# Fitting a minibinder to an EVE domain

The target, an EVE domain-containing protein from Chloroflexota, poses a problem of mixed chemistry. Its binding site sets hydrophobic side chains beside exposed backbone and charged residues, many of them positive. A binder has to cover the greasy parts without stranding polar groups that would otherwise bond to water.

Target sequence: MPNTYWLINLKSEEYLKNSSNKRNQIFTNRDNKKVSRMLSGDMLIFYISDKNRFVGISEIRSDEAEELSNKNLSIKVKKINHLNINNSVDGDQIGPRLEYVKRWAPEKWRLAMVGSLHIISQNDYNLIDSSIKSHLN

The starting design is a helical minibinder of 70 residues: MSPEAKRKGYEFFAKAKNMNLDQIVELLYSIWYSLDDATTLLLKRIGQMILLMQNRGESGPEEEAERMIN

This is the structural model for those sequences.
């Protein structure tokens, strides 16, 4: 089965609240249908919308999410590469090149990115992954 | 479409109808965490319609918004 490439759109505050958790990614229950489709081996790309940055990639490490007491969802992950938000990939360097944006925003790519959780192509994943790796030192 | 989604559609159009792209994107980012996927898609499409009609100088965005929401 081919892996699914997920893109999560978070505000920086939300990203940072989860950042100390090395083994779990938290999602709001709003995304329940999408999170329930995630499988071990899928990839999760982080776009930080208020900073306009691509910051990291995690790998999904379970086939089941757990519902927390506050109704949020928790799924096991392995962090692959996560940059400091202030030293990460500028969204304007990547966004206009994404296949994902061609369908939603004929003139501006950021309109297409609005929303909490998206599925992107392998080509888009590879572009973002390469850019994040080039920002590692 | 749910009554809440229709209400959000009308509210968004009222705010966005005279905005440019950057303003529309900023507005959407300020509210999208509270939206379900269907409502998010509706508002994105209304935003695209507003911008398209502005670029063409067309009248009647209110009627088009009504069709999209209903």
């Amino acid at each position: 089965m081919p892996n699914t490439y997920w893109l999560i759109n978070l505000k920086s505050e939300e990203y940072l609240k989860n950042s100390s958790n090395k083994r779990n990614q938290i999602f709001t229950n709003r995304d329940n249908k999408k999170v329930s489709r995630m499988l071990s081996g899928d990839m999760l790309i982080f776009y930080i919308s208020d900073k306009n940055r691509f910051v990291g990639i995690s790998e999904i490490r379970s086939d089941e999410a757990e519902e927390l007491s506050n109704k949020n969802l928790s799924i096991k992950v392995k962090k692959i590469n996560h940059l400091n938000i202030n030293n990460s990939v500028d969204g304007d360097q990547i966004g206009p090149r994404l296949e994902y944006v061609k369908r939603w925003a004929p003139e501006k790519w950021r309109l297409a990115m609005v929303g909490s959780l998206h599925i992107i192509s392998q080509n888009d994943y590879n572009l973002i992954d390469s850019s994040i790796k080039s920002h590692l030192n | 479409m749910s009554p809440e989604a229709k209400r959000k559609g009308y509210e968004f159009f009222a705010k966005a109808k005279n905005m440019n792209l950057d303003q529309i994107v900023e507005l959407l980012y300020s509210i999208w965490y509270s939206l379900d996927d269907a409502t998010t898609l509706l508002l994105k499409r209304i935003g695209q319609m507003i911008l398209l009609m502005q670029n063409r100088g067309e009248s009647g965005p209110e009627e088009e918004a009504e069709r999209m929401i209903n």

All structures and binding outcomes described here are computed, not measured. Each candidate is made from the best design so far and compared with it. Changes always refer to the binder, which meets the target mainly through its second and third helices.

1. Y33L, in helix 2, is predicted to be harmful. Tyr33 makes a backbone hydrogen bond with the target's Arg30, and the leucine version cannot be placed reliably. Leucine could supply the same backbone bond, so that contact does not explain the loss.

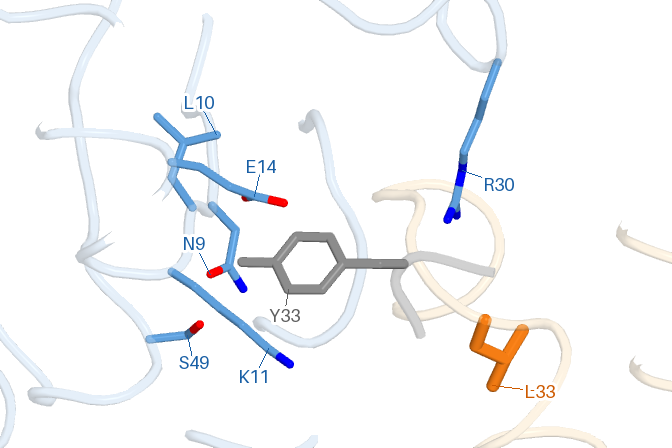
Y33L overlaid on the earlier pose, with the old side chain gray, the new one orange and target residues, including Lys11 and Arg30, blue. Throughout, dashed lines are the polar contacts of just the one model drawn; the text follows the consensus of the predictions, so the two can differ.

2. V25R and L41M together are predicted to destabilize the complex. Val25 in helix 2 rests against the target's Arg110 and Leu111, and Leu41 in helix 3 against its Trp104. The new binding geometry is uncertain. Repulsion between arginines is plausible, but the methionine may also contribute.

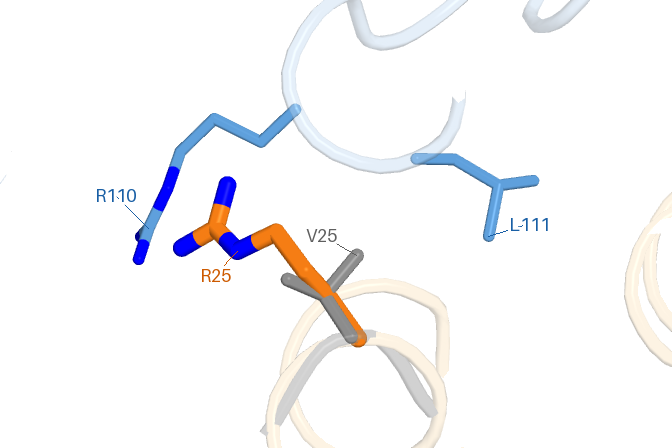
V25R overlaid on the earlier pose, beside target Arg110 and Leu111.

3. L21R is predicted to be harmful. Leu21 in helix 2 lies against the target's Lys108. Arginine would put positive charge beside positive charge, a possible cause, though there is no dependable model of the new complex.

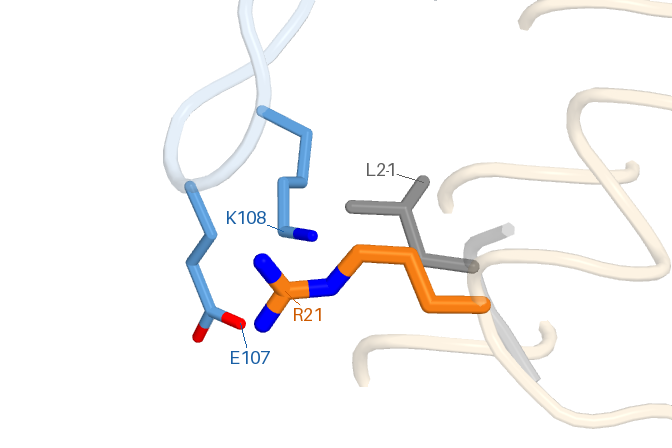
L21R overlaid on the earlier pose, near target Glu107 and Lys108.

4. Combining W32Y with D37Q is predicted to destabilize the complex. Trp32 in helix 2 covers the target's Asn9, Val114, Gly115 and Ser116, while Asp37 in helix 3 forms a salt bridge with its Arg30. The candidate shrinks the ring and removes the charge. Its placement is unresolved, and either change could be responsible.

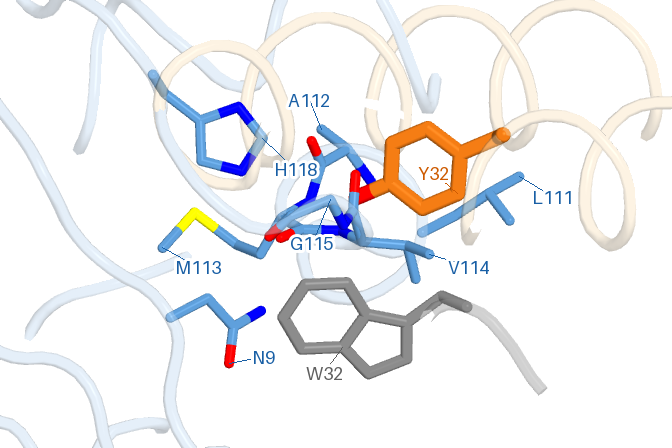
W32Y overlaid on the earlier pose, near target Asn9, Val114 and Gly115.

5. D22A with Y33Q, both in helix 2, is predicted to be harmless but brings no gain, so the starting design stays. Asp22 has no steady target contact at this stage, and Tyr33 bonds to the target's Arg30 through backbone. Position 33 may accept a polar residue more readily than leucine, though the paired change and an uncertain structure leave this tentative.

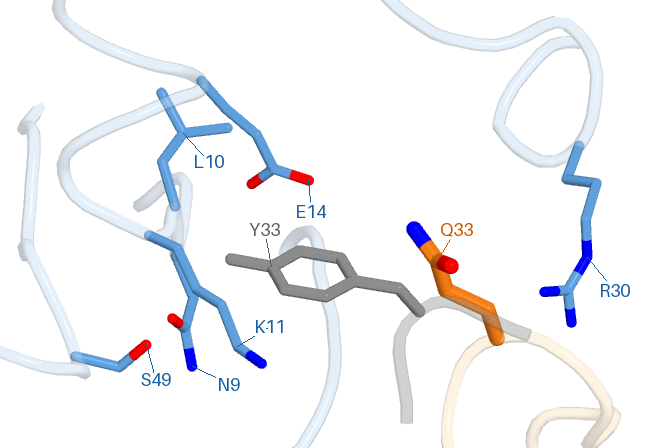
Y33Q with target residues including Lys11, Glu14 and Arg30.

6. L28F is predicted to be harmful. Leu28 in helix 2 makes hydrophobic contact with the target's Val114. Phenylalanine is also hydrophobic, yet gives no trustworthy bound arrangement, suggesting that shape matters here.

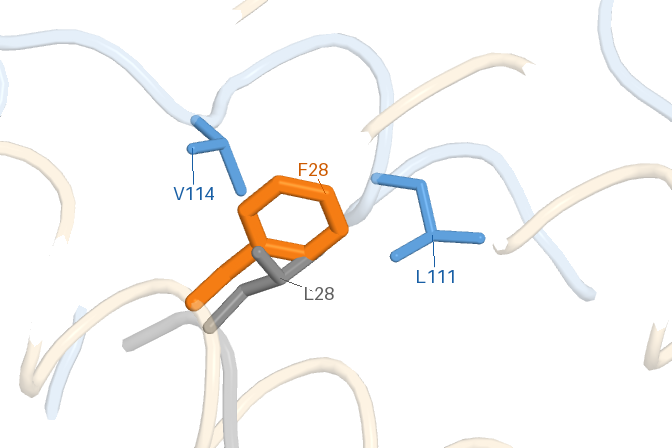
L28F beside target Leu111 and Val114.

7. Y29Q is predicted to stabilize the complex greatly. Tyr29 in helix 2 lies against the target's Ser49 and Val114 and hydrogen bonds to the backbone of its Arg110. Gln29 bonds to the backbone of target Gly115 instead, and its slimmer, flexible amide may suit this loop better. Elsewhere, binder Gln48 gains contact with target Leu111, while Leu21 leaves target Lys108 and both Trp32 and Tyr33 lose their backbone bonds to target Arg30. This becomes the best design so far.

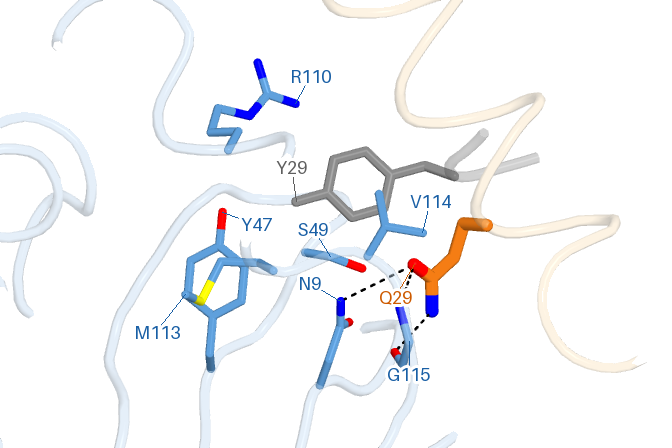
Y29Q among target residues including Ser49, Arg110, Val114 and Gly115.

8. Q29I with L51D is predicted to be very harmful. Isoleucine's side chain cannot replace the hydrogen bond from Gln29 to target Gly115. In helix 3, aspartate removes the hydrophobic surface that Leu51 lays against target Lys108, despite offering a complementary charge. Either loss could matter, and the candidate has no reliable bound structure.

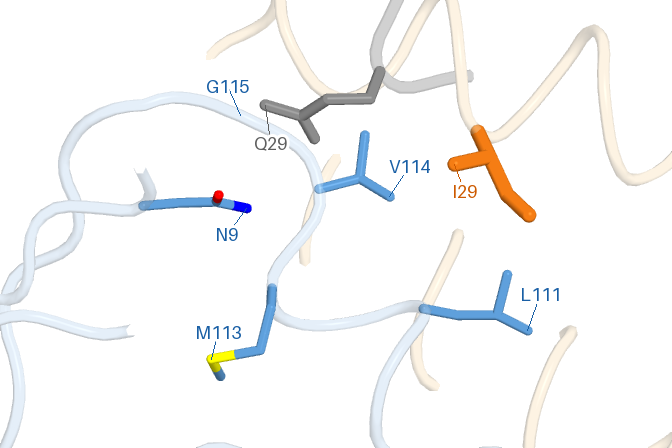
Q29I overlaid on the earlier pose, near target Asn9, Val114 and Gly115.

9. L41F and K44F, both in helix 3, are predicted to destabilize the complex severely. Leu41 touches the target's Trp104. Lys44 runs along the target's Trp104, Leu111 and Val114 and hydrogen bonds to the Val114 backbone. Rigid rings may crowd this region or cost that bond, but where they would sit is unclear.

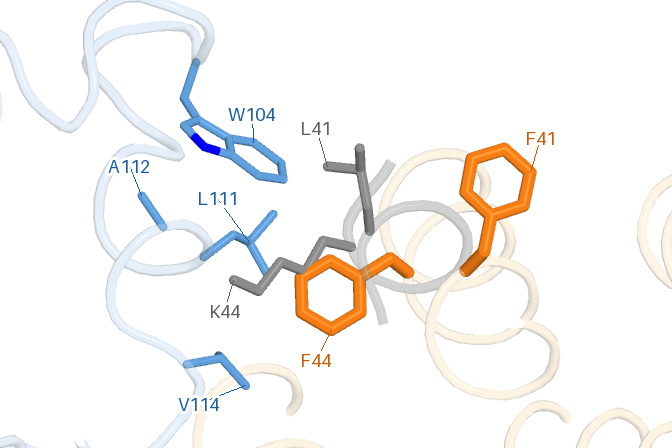
K44F and L41F with target Trp104, Leu111, Ala112 and Val114.

10. W32S is predicted to be harmless, with no advantage, and is not kept. Trp32 spreads over the target's Arg30, Val114, Gly115 and Ser116, whereas serine only grazes Val114 and Gly115. Binder Lys44 trades its packing against target Leu111 for hydrogen bonds to the backbone of Leu111 and Ala112, which may offset the missing ring.

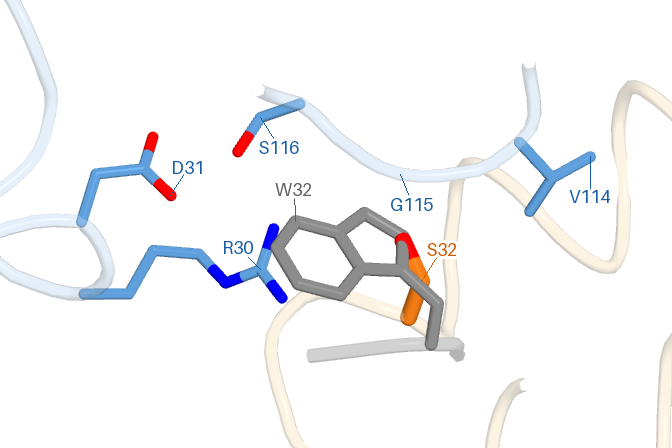
W32S with target Arg30, Val114, Gly115 and Ser116.

11. W32L is predicted to be very harmful. Leucine keeps only a faint contact with target Gly115, and binder Lys44 again loses its packing against target Leu111, this time without new backbone bonds. That difference may be why leucine fares worse than serine, since losing the ring cannot be the whole explanation.

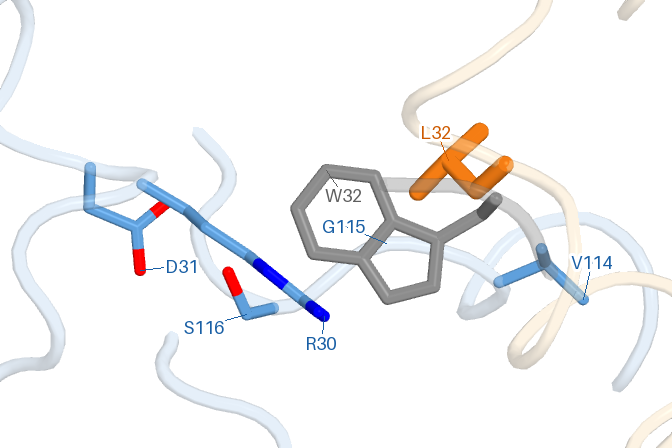
W32L with target Arg30, Val114, Gly115 and Ser116.

12. L28I is predicted to destabilize the complex. Isoleucine meets the target's Val114 as leucine does, and binder Gln29 gains contact with it too. The contacts do not explain the loss, though branching close to the backbone may suit this helical position less well.

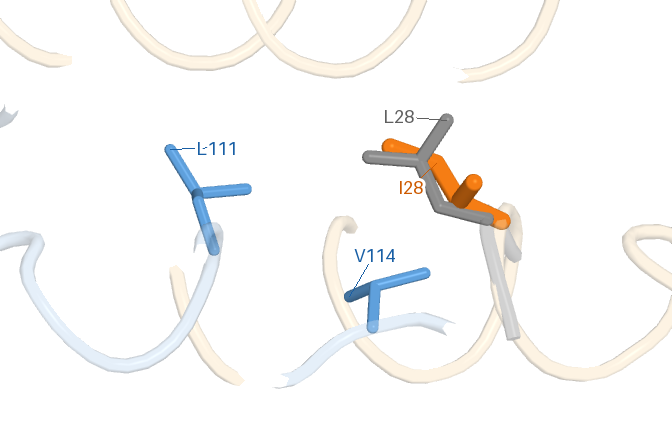
L28I beside target Leu111 and Val114.

13. Together, V25L and L28M are predicted to be strongly harmful. Leu25 keeps contact with target Arg110 and adds Leu111, and Met28 still meets target Val114. However, binder Gln29 switches its hydrogen bond from target Gly115 to Ser49, Leu41 leaves target Trp104, and Lys44 leaves target Leu111. The longer side chains may shift the binder, gaining local contact at a cost elsewhere.

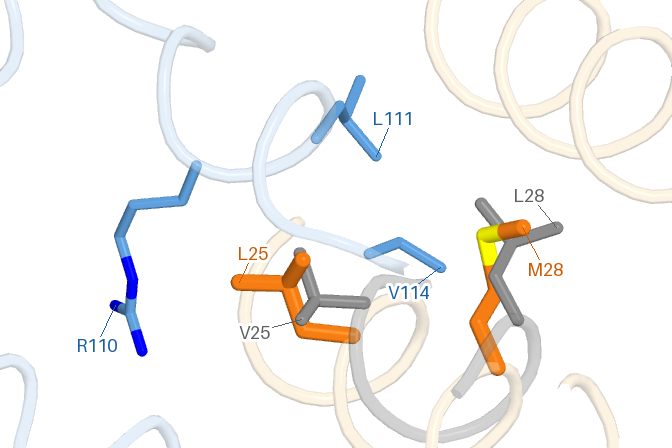
V25L and L28M with target Arg110, Leu111 and Val114.

14. L28S is predicted to destabilize the complex greatly. No convincing bound arrangement emerges, and serine is probably too small and polar to replace leucine against target Val114. The best design so far still carries Y29Q alone.

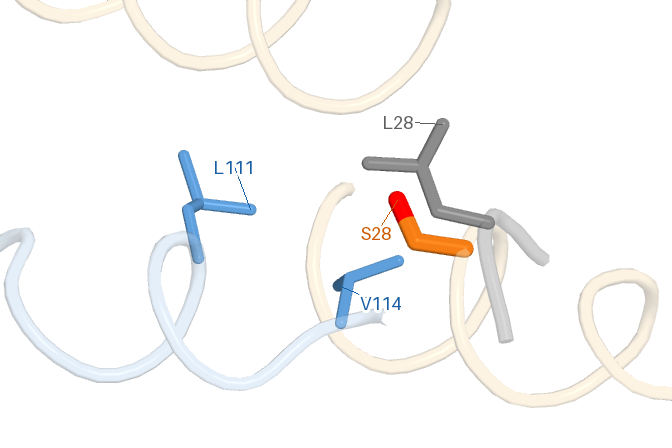
L28S beside target Leu111 and Val114.

15. Y33D with N55D is predicted to be helpful. Where Tyr33 simply rests against the target's Arg30, Asp33 adds a salt bridge and a backbone hydrogen bond. In helix 3, Asn55 only brushes target Lys108, whereas Asp55 forms a salt bridge with it, despite the target's negative Glu107 nearby. Binder Leu52 also gains contact with target Ala105. Charge pairing probably explains the gain, though neither change can be credited alone. Both are carried forward.

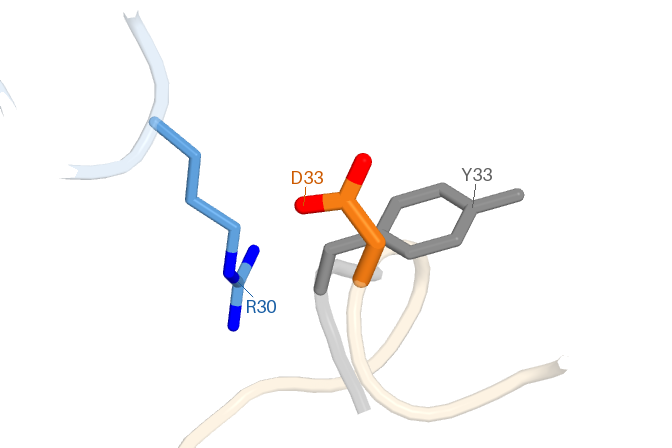
Y33D beside target Arg30.

16. L21W with W32L is predicted to be very harmful. Trp21 firms up glancing contacts with the target's Arg110 and Leu111, but Leu32 retains only target Val114 from the patch under Trp32. Despite some new backbone bonds from helix 3, binder Asp22 and Val25 lose their contacts with target Arg110, and Leu41 leaves target Trp104. Given candidate 11, W32L may account for much of the damage.

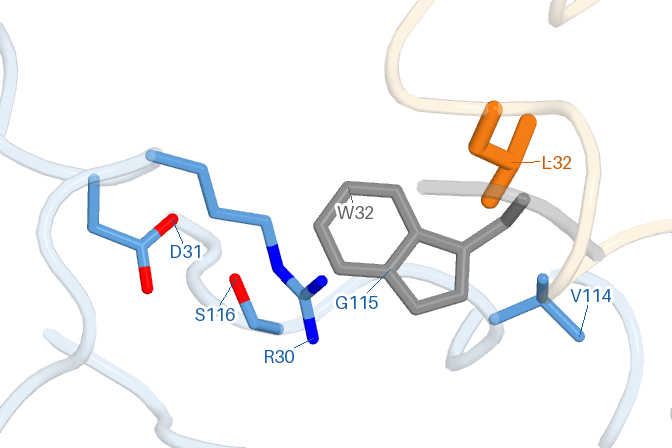
W32L near target Arg30, Asp31, Val114, Gly115 and Ser116.

The best design overall is candidate 15, which carries Y29Q, Y33D and N55D. It has a confidently modelled interface and is predicted to form a far more stable complex than the starting design.

Final sequence: MSPEAKRKGYEFFAKAKNMNLDQIVELLQSIWDSLDDATTLLLKRIGQMILLMQDRGESGPEEEAERMIN

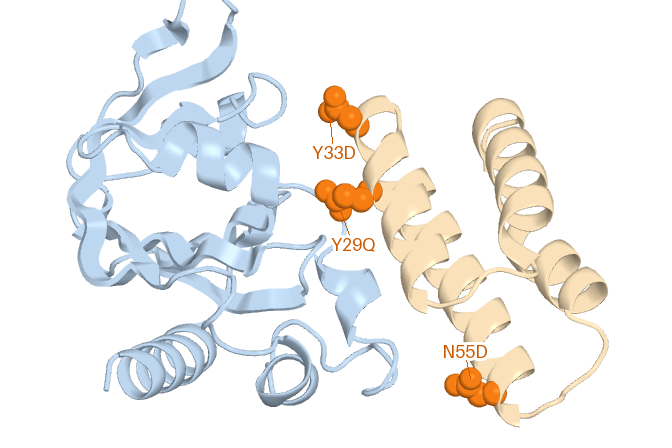
The final complex, with the target pale blue, the binder pale orange and side chains that differ from the start as orange spheres.

Against this target, the predictions favor closely fitted hydrophobic contacts supported by hydrogen bonds to exposed backbone. The clearest preference is for glutamine at binder position 29, which in the final model bonds to target Asn9 and the Gly115 backbone. Leucine at 28, against target Val114, outperforms every replacement tried. Binder Val25 meets target Arg110, while Leu41, Lys44 and Gln48 gather around target Trp104, although none of these is tested alone.

Around that core, the predictions favor acidic side chains facing the target's positive charges, notably aspartates at 33 and 55 opposite Arg30 and Lys108. Binder Asp22 and Glu26 likewise pair with target Arg110 and Lys11. Position 32 accepts tryptophan or, in the one setting tried, serine. The predictions argue against leucine at 32 or 33, arginine at 21, and phenylalanines at 41 and 44 together: on this surface, adding hydrophobic bulk appears less useful than matching shape and charge.